# Designing a minibinder against ribonuclease VapC

Target, ribonuclease VapC: MIGLDTNVLVRYIMQDEAKQAAKATKLIEGLTAQEPGFITLVSVVELVWVLSSSYDLAREQVVQALDVILRSKQLVVDQAEHVVRALRAYGAGSADFADCLIERTAVAAGCTKTMTFDVGASKTAGMTLIQ

Starting binder: SNEEEIAELEKEFEELAEEYKKAAPEDKMRLVFKMLRVLFKLGAKGSKKLPEFVKIFNEILPKTDGRYSELLNQ

Modelled complex:
Amino acid sequence: MIGLDTNVLVRYIMQDEAKQAAKATKLIEGLTAQEPGFITLVSVVELVWVLSSSYDLAREQVVQALDVILRSKQLVVDQAEHVVRALRAYGAGSADFADCLIERTAVAAGCTKTMTFDVGASKTAGMTLIQ
Amino acid sequence: SNEEEIAELEKEFEELAEEYKKAAPEDKMRLVFKMLRVLFKLGAKGSKKLPEFVKIFNEILPKTDGRYSELLNQ
Repeated sequence: MIGLDTNVLVRYIMQDEAKQAAKATKLIEGLTAQEPGFITLVSVVELVWVLSSSYDLAREQVVQALDVILRSKQLVVDQAEHVVRALRAYGAGSADFADCLIERTAVAAGCTKTMTFDVGASKTAGMTLIQ
Repeated sequence: SNEEEIAELEKEFEELAEEYKKAAPEDKMRLVFKMLRVLFKLGAKGSKKLPEFVKIFNEILPKTDGRYSELLNQ
């Protein structure tokens, strides 16, 4: 099992730089269910940010990309159950993906609430606003 | 022209979707990513058929036998 950096995933998904995209393609399409690529939780968050902020993909398009990743036999996603729940919340509302994932991972750790200064996160990501 | 580029991409999506139906399990990931890229390009170019293709794509994804498909299909 080999780790995949965010940039490797971006080159493969977007195919926007010919040399690196060809190398990323050879690497990723050479993976198998028995020898998969691994995507860390940090790289999931970074990938969502890069796709939305650097490539201006709509929320729905980012969800589509992560959905394809999660359905790939050749790819293992760190804490996938929390990523799926965060992705559903992200796709259903206006919340940032990172906020959704922070809240989900805090709940999994046994937190009764996640505190925030962000009014948006309190309304959309299930966090509790600090007064 | 933009219209010719859109028509070529629309044809490509249809061909990929048909190829997917016949593909061996090990080829399905690359075909789904190819379809995804075509959807991104159709969106950027303003294809009027994009909602139809997104619907087809969304019917394909739940049928995949991926690592987390059961979780996603709940």

All structures and binding effects here are computed, and would need to be confirmed by experiment.

## Helix 2, helix 3 and the following loop

The first design puts tyrosine in place of the binder's Leu36 and tryptophan in place of its Arg67. In helix 2, Leu36 packs against target Gln64 and Ala65, while the loop residue Arg67 hydrogen-bonds to the backbone of target Ala33 and Lys73. The pair is predicted to bind much worse, so the starting binder remains the parent sequence, the best so far. Tyr36 adds a hydrogen bond to the target's Gln61 backbone, but Trp67 finds no steady partner. Losing the arginine's bonds may hurt, though either substitution could be responsible.

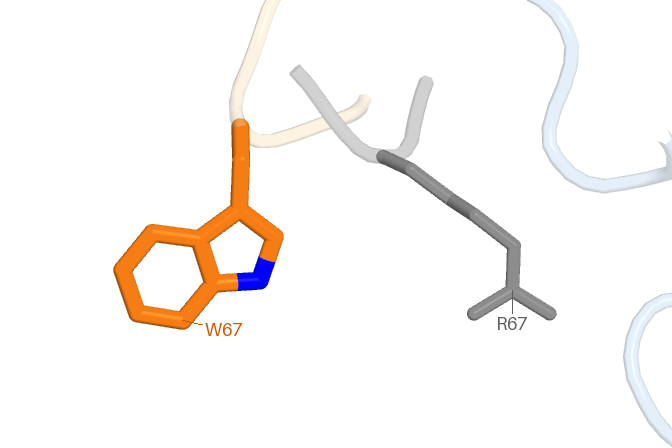
Tryptophan in place of Arg67, with the old binder laid onto the new pose and no target residue close enough to draw; close-ups show old side chains in gray, new ones in orange and target residues in blue. Here and below, any dashes link polar atoms that lie close in one sampled model; the text goes by what most predictions agree on, which may be fewer bonds.

Next comes glutamine in place of Lys63, a helix 3 residue with no steady target contact. This is expected to enhance affinity and becomes the parent sequence. Gln63 makes no steady contact either, but binder Met29 and Thr64 now engage target Arg71. The benefit may be indirect, perhaps from removing a positive charge near the target's Arg71 and Lys73.

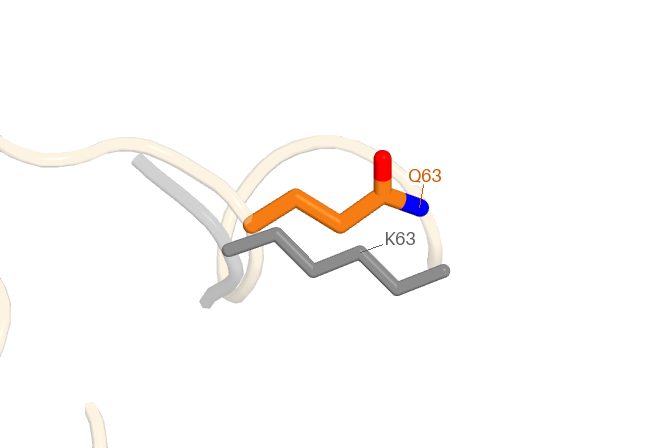
Glutamine in place of Lys63, with no target residue close enough to draw.

Binder Phe33, in helix 2, rests on a hydrophobic patch formed by target Tyr12, Val68 and Ile69. With isoleucine in its place, the design is a far poorer predicted binder and is dropped. The complex cannot be modelled reliably, so any explanation is tentative, but a shorter, branched side chain may cover the patch poorly.

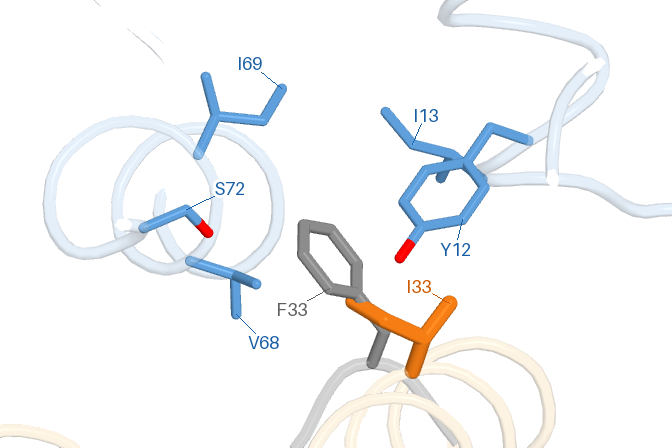
Isoleucine in place of Phe33, with target Tyr12, Ile13, Val68 and Ile69.

In helix 3, phenylalanine replaces Leu61, which packs against target Arg71 and hydrogen-bonds to it through the binder's backbone. The substitution is computed to be unfavorable and is not kept. The ring reaches target Val68, but the backbone bond disappears, as does binder Thr64's hold on Arg71. The extra bulk probably disturbs the fit around that arginine.

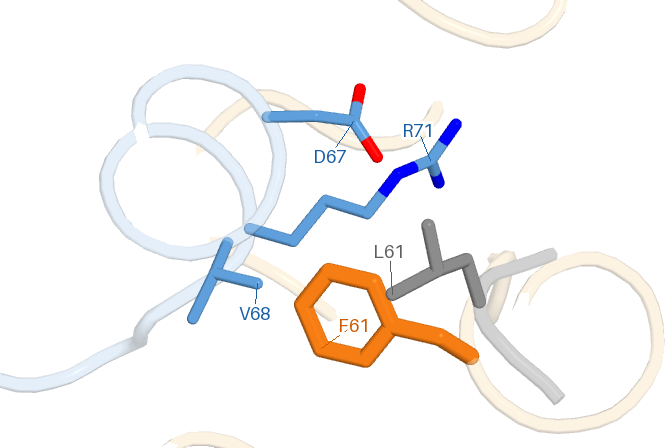
Phenylalanine in place of Leu61, with target Asp67, Val68 and Arg71.

Another design combines glutamate in place of Phe33, on the hydrophobic patch, with isoleucine in place of Arg37, which hydrogen-bonds to the backbone of target Tyr12 and Ile13. It is predicted to bind far more weakly and is discarded. Glu33 forms hydrogen bonds to target Tyr12, Ser72 and Gln74, while Ile37 keeps the arginine's packing but cannot make its bonds. Partly burying a charge and leaving backbone groups unpaired could both be costly.

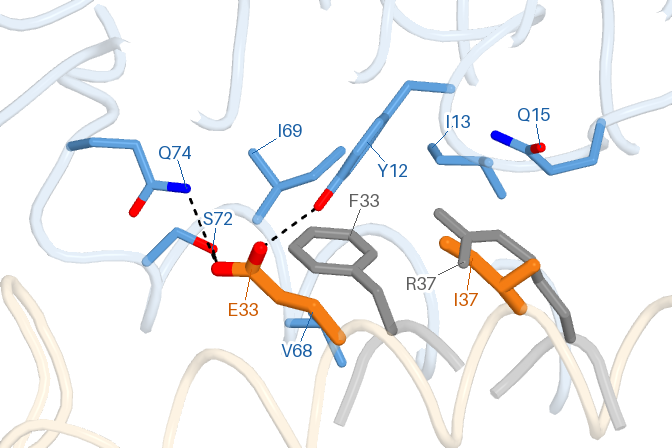
Glutamate in place of Phe33 and isoleucine in place of Arg37, with target Tyr12, Ile13, Gln15, Val68, Ser72 and Gln74.

## Helix 4, the loop before it and helix 2

Methionine in place of Phe33, again on the patch, is paired with tryptophan in place of Leu72, a helix 4 residue lying against target Asp67, Leu70, Arg71 and Val84. Together they are expected to reduce affinity sharply, and neither is kept. No trustworthy binding arrangement emerges, so the loss of one ring cannot be separated from possible crowding by the other.

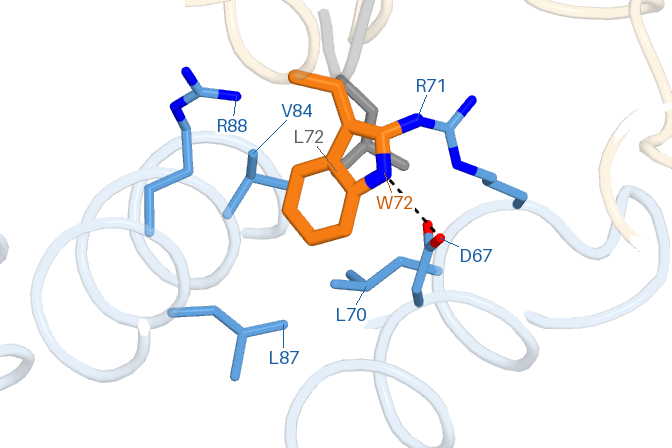
Tryptophan in place of Leu72, with target Asp67, Leu70, Arg71 and Val84.

The binder's loop residue Thr64 touches and hydrogen-bonds to target Arg71. Glutamine in its place leaves predicted binding about the same, so threonine stays. Gln64 keeps the packing without the hydrogen bond, which suggests that this bond contributes little.

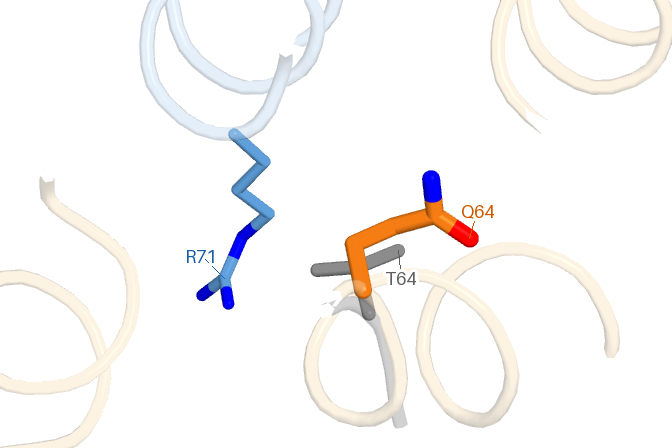
Glutamine in place of Thr64, with target Arg71.

Further along the loop, asparagine replaces Tyr68, which packs on target Leu70, Val77 and Ala80 and bonds to the backbone of Leu70 and Val77. The design is a better predicted binder and takes over as the parent sequence. Asn68 has only a hydrogen bond to the target's Leu70 backbone, but binder Arg67 gains a backbone-to-backbone bond with target Arg71 and contact with Ser72. In this sequence, a resettled loop may make up for the lost ring.

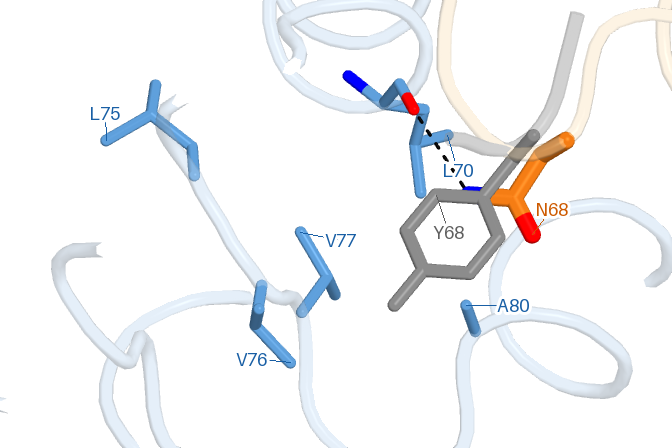
Asparagine in place of Tyr68, with target Leu70, Val76, Val77 and Ala80.

Back in helix 2, lysine goes in place of Leu36, which sits on target Gln64 and Ala65. This is computed to be strongly unfavorable, and leucine is retained. Lys36 keeps those contacts and even adds hydrogen bonds to target Gln61 and Gln64. The site probably suits a compact nonpolar residue, with the new bonds failing to repay the cost of stripping water from a charged group.

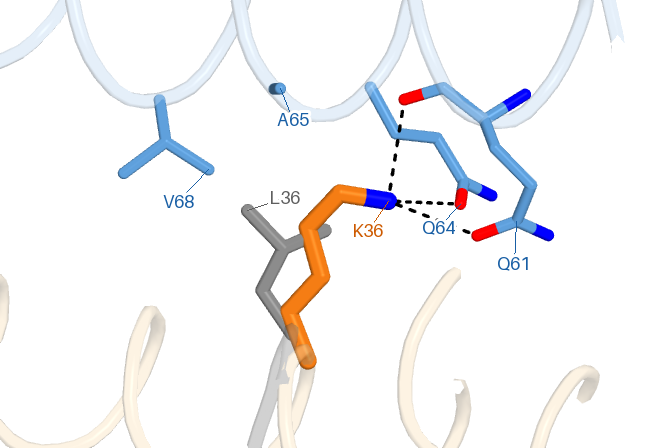
Lysine in place of Leu36, with target Gln61, Gln64, Ala65 and Val68.

## The margins of helices 2 and 3

The next design has asparagine in place of Val32, which touches target Val68, and lysine in place of Pro62, which only grazes target Arg71. It is predicted to bind more tightly, and both substitutions pass into the parent sequence. Each new residue makes much the same contact as the old one. Elsewhere, binder Met29 trades target Val68 for Ile28 and Gln74, and the backbone of binder Glu26 bonds to Gln74. A small shift in seating could explain the gain, but neither substitution can be credited alone.

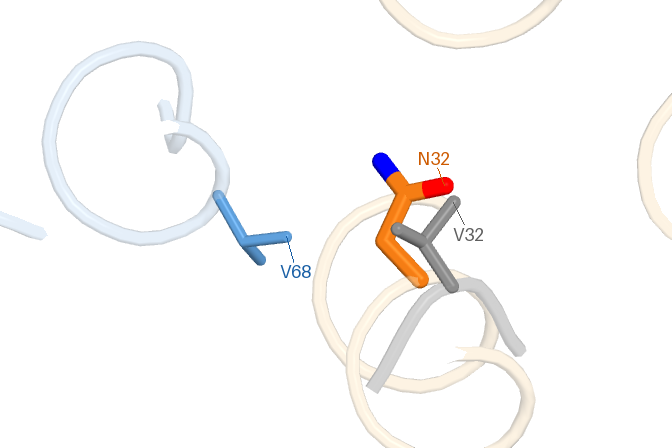
Asparagine in place of Val32, with target Val68.

Threonine in place of Lys62, still at the fringe of target Arg71, makes no appreciable difference to predicted affinity, and lysine stays. Thr62 is just as marginal a contact, so a positive charge seems unnecessary here.

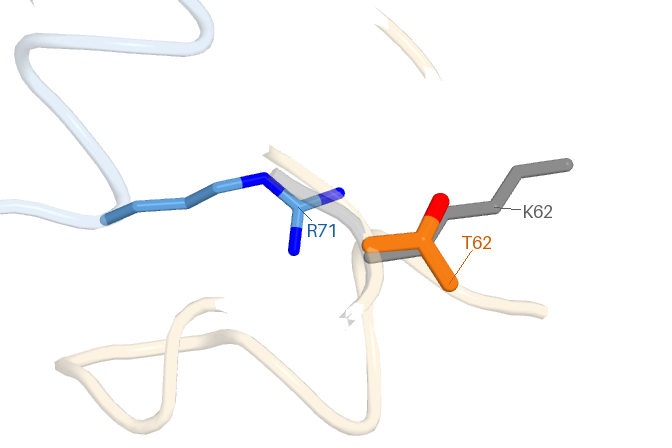
Threonine in place of Lys62, with target Arg71.

Binder Glu26, in helix 2, hydrogen-bonds through its backbone to target Gln74. Glutamine in its place is computed to be roughly neutral and is not adopted. The bond persists, as one would expect when the side chain takes no part in it.

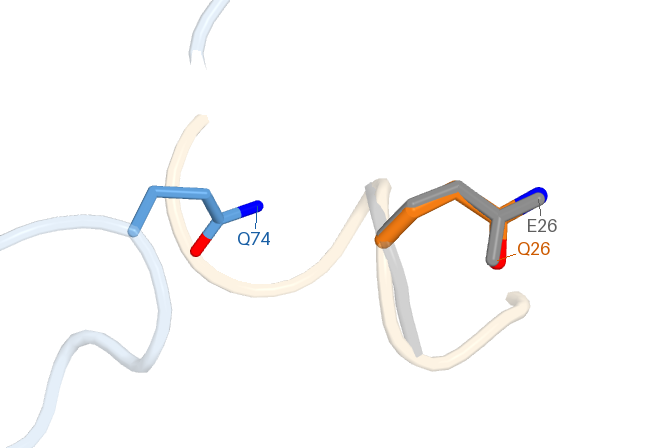
Glutamine in place of Glu26, with target Gln74.

## The face of helix 2 and its flanks

Leucine now goes in place of Phe33, whose ring in this parent sequence spans target Tyr12, Ile13, Val68 and Ile69. The design is predicted to bind worse and is set aside. Leu33 retains Tyr12 and Val68 but misses both isoleucines. Hydrophobicity alone appears insufficient, and the breadth of the ring probably matters.

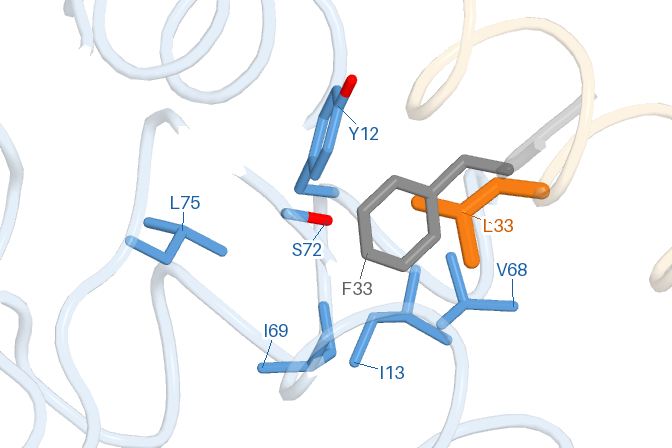
Leucine in place of Phe33, with target Tyr12, Ile13, Val68 and Ile69.

Histidine replaces Phe40, which lies against target Met14, Leu57 and Gln61, while valine replaces Asn68, which bonds to the target's Leu70 backbone. The result is a much poorer predicted binder, leaving the parent sequence unchanged. His40 hydrogen-bonds to target Gln61 but loses Met14, and Val68 of the binder swaps the asparagine's bond for packing on target Leu70 and Val84. A polar ring may suit the greasy site poorly, although the loop also rearranges and could share the blame.

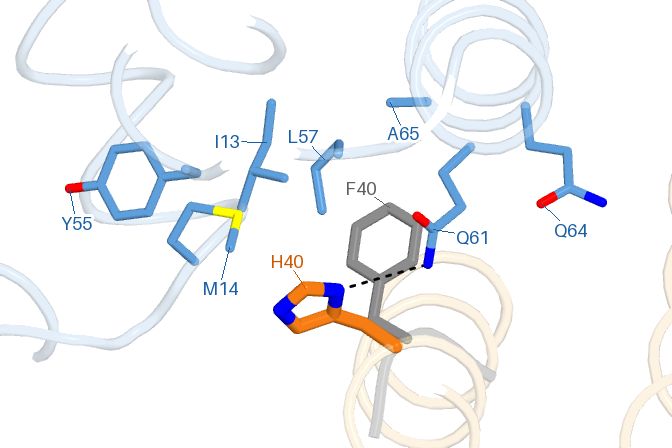
Histidine in place of Phe40, with target Met14, Leu57 and Gln61.

Leucine in place of Phe33, over the hydrophobic patch, returns alongside glutamine in place of Leu36, over target Gln64 and Ala65. This combination is expected to reduce affinity greatly and is rejected. Gln36 bonds to the target's Gln61 backbone, while binder Arg37 loses its bond to target Tyr12. The drop exceeds that with Leu33 alone, suggesting an added cost from polarity at position 36.

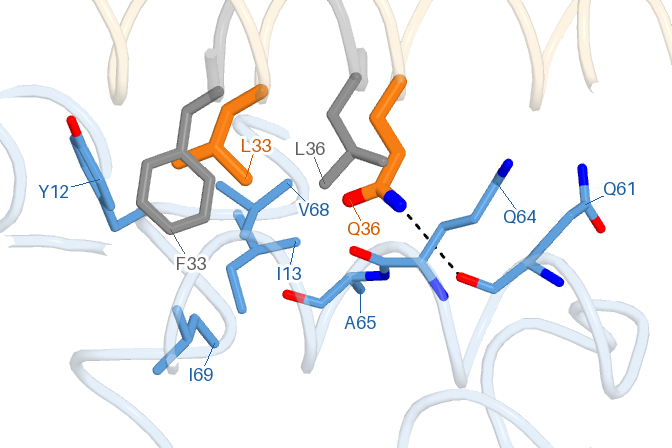
Leucine in place of Phe33 and glutamine in place of Leu36, with target Tyr12, Ile13, Gln61, Gln64, Ala65 and Val68.

Isoleucine in place of Phe40, which covers target Met14, Leu57 and Gln61, comes with lysine in place of Leu72, which meets target Leu70, Arg71 and Val84. The design is predicted to bind more weakly and goes no further. Ile40 reaches only Leu57, and Lys72 loses Leu70 while bringing a positive charge beside Arg71. Thinner hydrophobic packing at either site could account for the result.

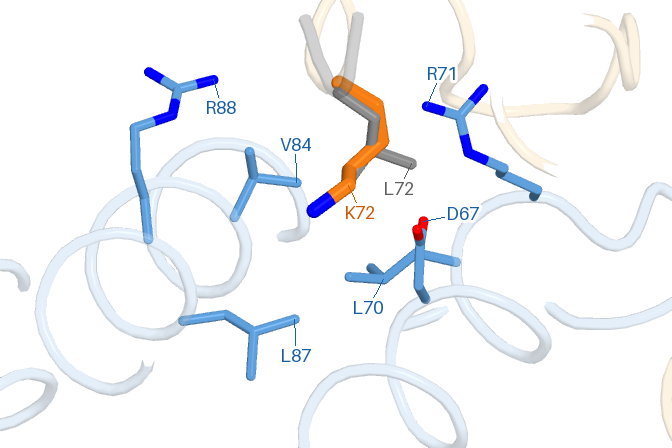
Lysine in place of Leu72, with target Leu70, Arg71, Val84 and Arg88.

Binder Met29 nestles among target Ile28, Ser72, Gln74 and Leu75. Lysine in its place, together with histidine in place of Leu36 on target Gln64 and Ala65, is computed to be highly unfavorable, so neither is carried forward. Lys29 loses its two hydrophobic partners, and His36 bonds to the target's Gln61 backbone. Both changes put polar groups where nonpolar ones packed, which is the likely cost.

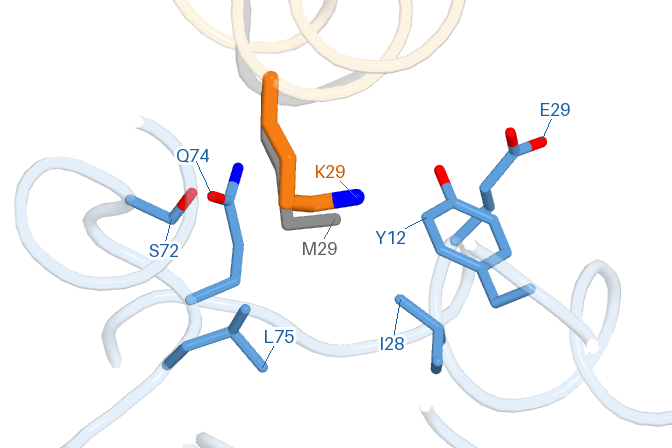
Lysine in place of Met29, with target Ile28, Ser72, Gln74 and Leu75.

## The loops and the edge of helix 2

Tyrosine is restored in place of Asn68, the loop residue bonded to the target's Leu70 backbone. Predicted binding is essentially unchanged, and asparagine stays. The ring packs on target Leu70, Val76, Val77 and Ala80, while binder Arg67 gives up its backbone bond to target Arg71. The two loop arrangements seem comparable here, so asparagine's earlier advantage may depend on the surrounding sequence.

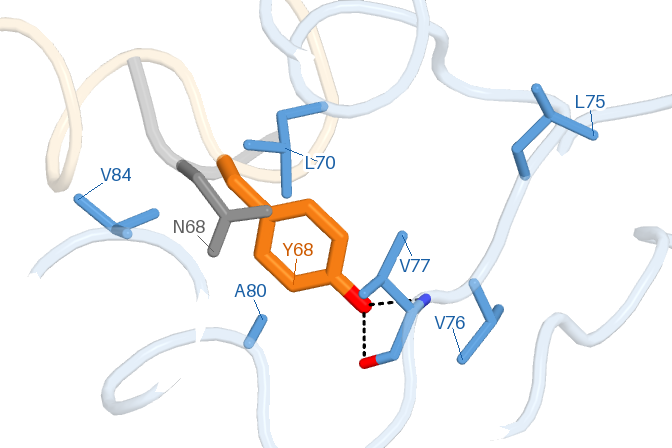
Tyrosine in place of Asn68, with target Leu70, Val76, Val77 and Ala80.

Lysine in place of Ala24, a loop residue with no steady target contact, is combined with glutamine in place of Asn32, which touches target Val68. The design is expected to bind about as well as the parent sequence and does not replace it. Lys24 stays clear of the target and Gln32 still meets Val68, suggesting some latitude at both positions.

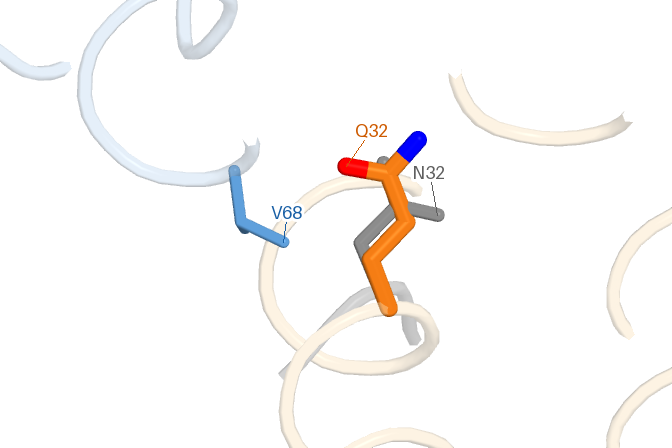
Glutamine in place of Asn32, with target Val68.

## The whole interface

The best design carries Asn32, Lys62, Gln63 and Asn68. It is predicted to bind far better than the starting binder, with a confidently modelled interface.

Final binder: SNEEEIAELEKEFEELAEEYKKAAPEDKMRLNFKMLRVLFKLGAKGSKKLPEFVKIFNEILKQTDGRNSELLNQ

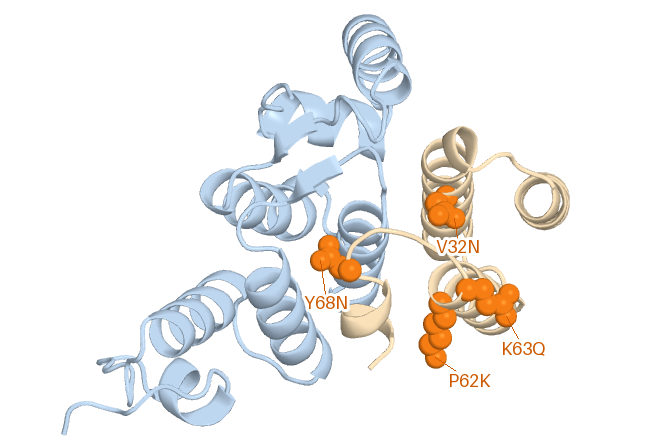
The final complex, with the target in pale blue, the binder in pale orange and side chains that differ from the start as orange spheres.

The predictions favor a hydrophobic face on the binder's helix 2. The clearest preferences are phenylalanine at 33, covering target Tyr12, Ile13, Val68 and Ile69, and leucine at 36, against target Gln64 and Ala65. Met29 beside target Ile28 and Leu75, Phe40 on target Met14 and Leu57, and Arg37 bonding to the target backbone also look worth keeping, although they are changed only in pairs of substitutions.

Around target Leu70 to Lys73, the models prefer leucine to phenylalanine at binder position 61. Paired substitutions also support keeping Arg67 for its backbone bonding and Leu72 for its packing. Position 68 accommodates asparagine or tyrosine, and glutamine is favored over lysine at 63. Positions 24, 26, 32, 62 and 64 tolerate the polar alternatives tried.

The main things to avoid, according to these predictions, are shrinking the ring at 33 and trading hydrophobic packing for polar or charged groups. Every replacement at 36 gains a hydrogen bond, yet every design carrying one is predicted to bind much worse. The computed gains come instead from the margins, with the central hydrophobic residues left in place.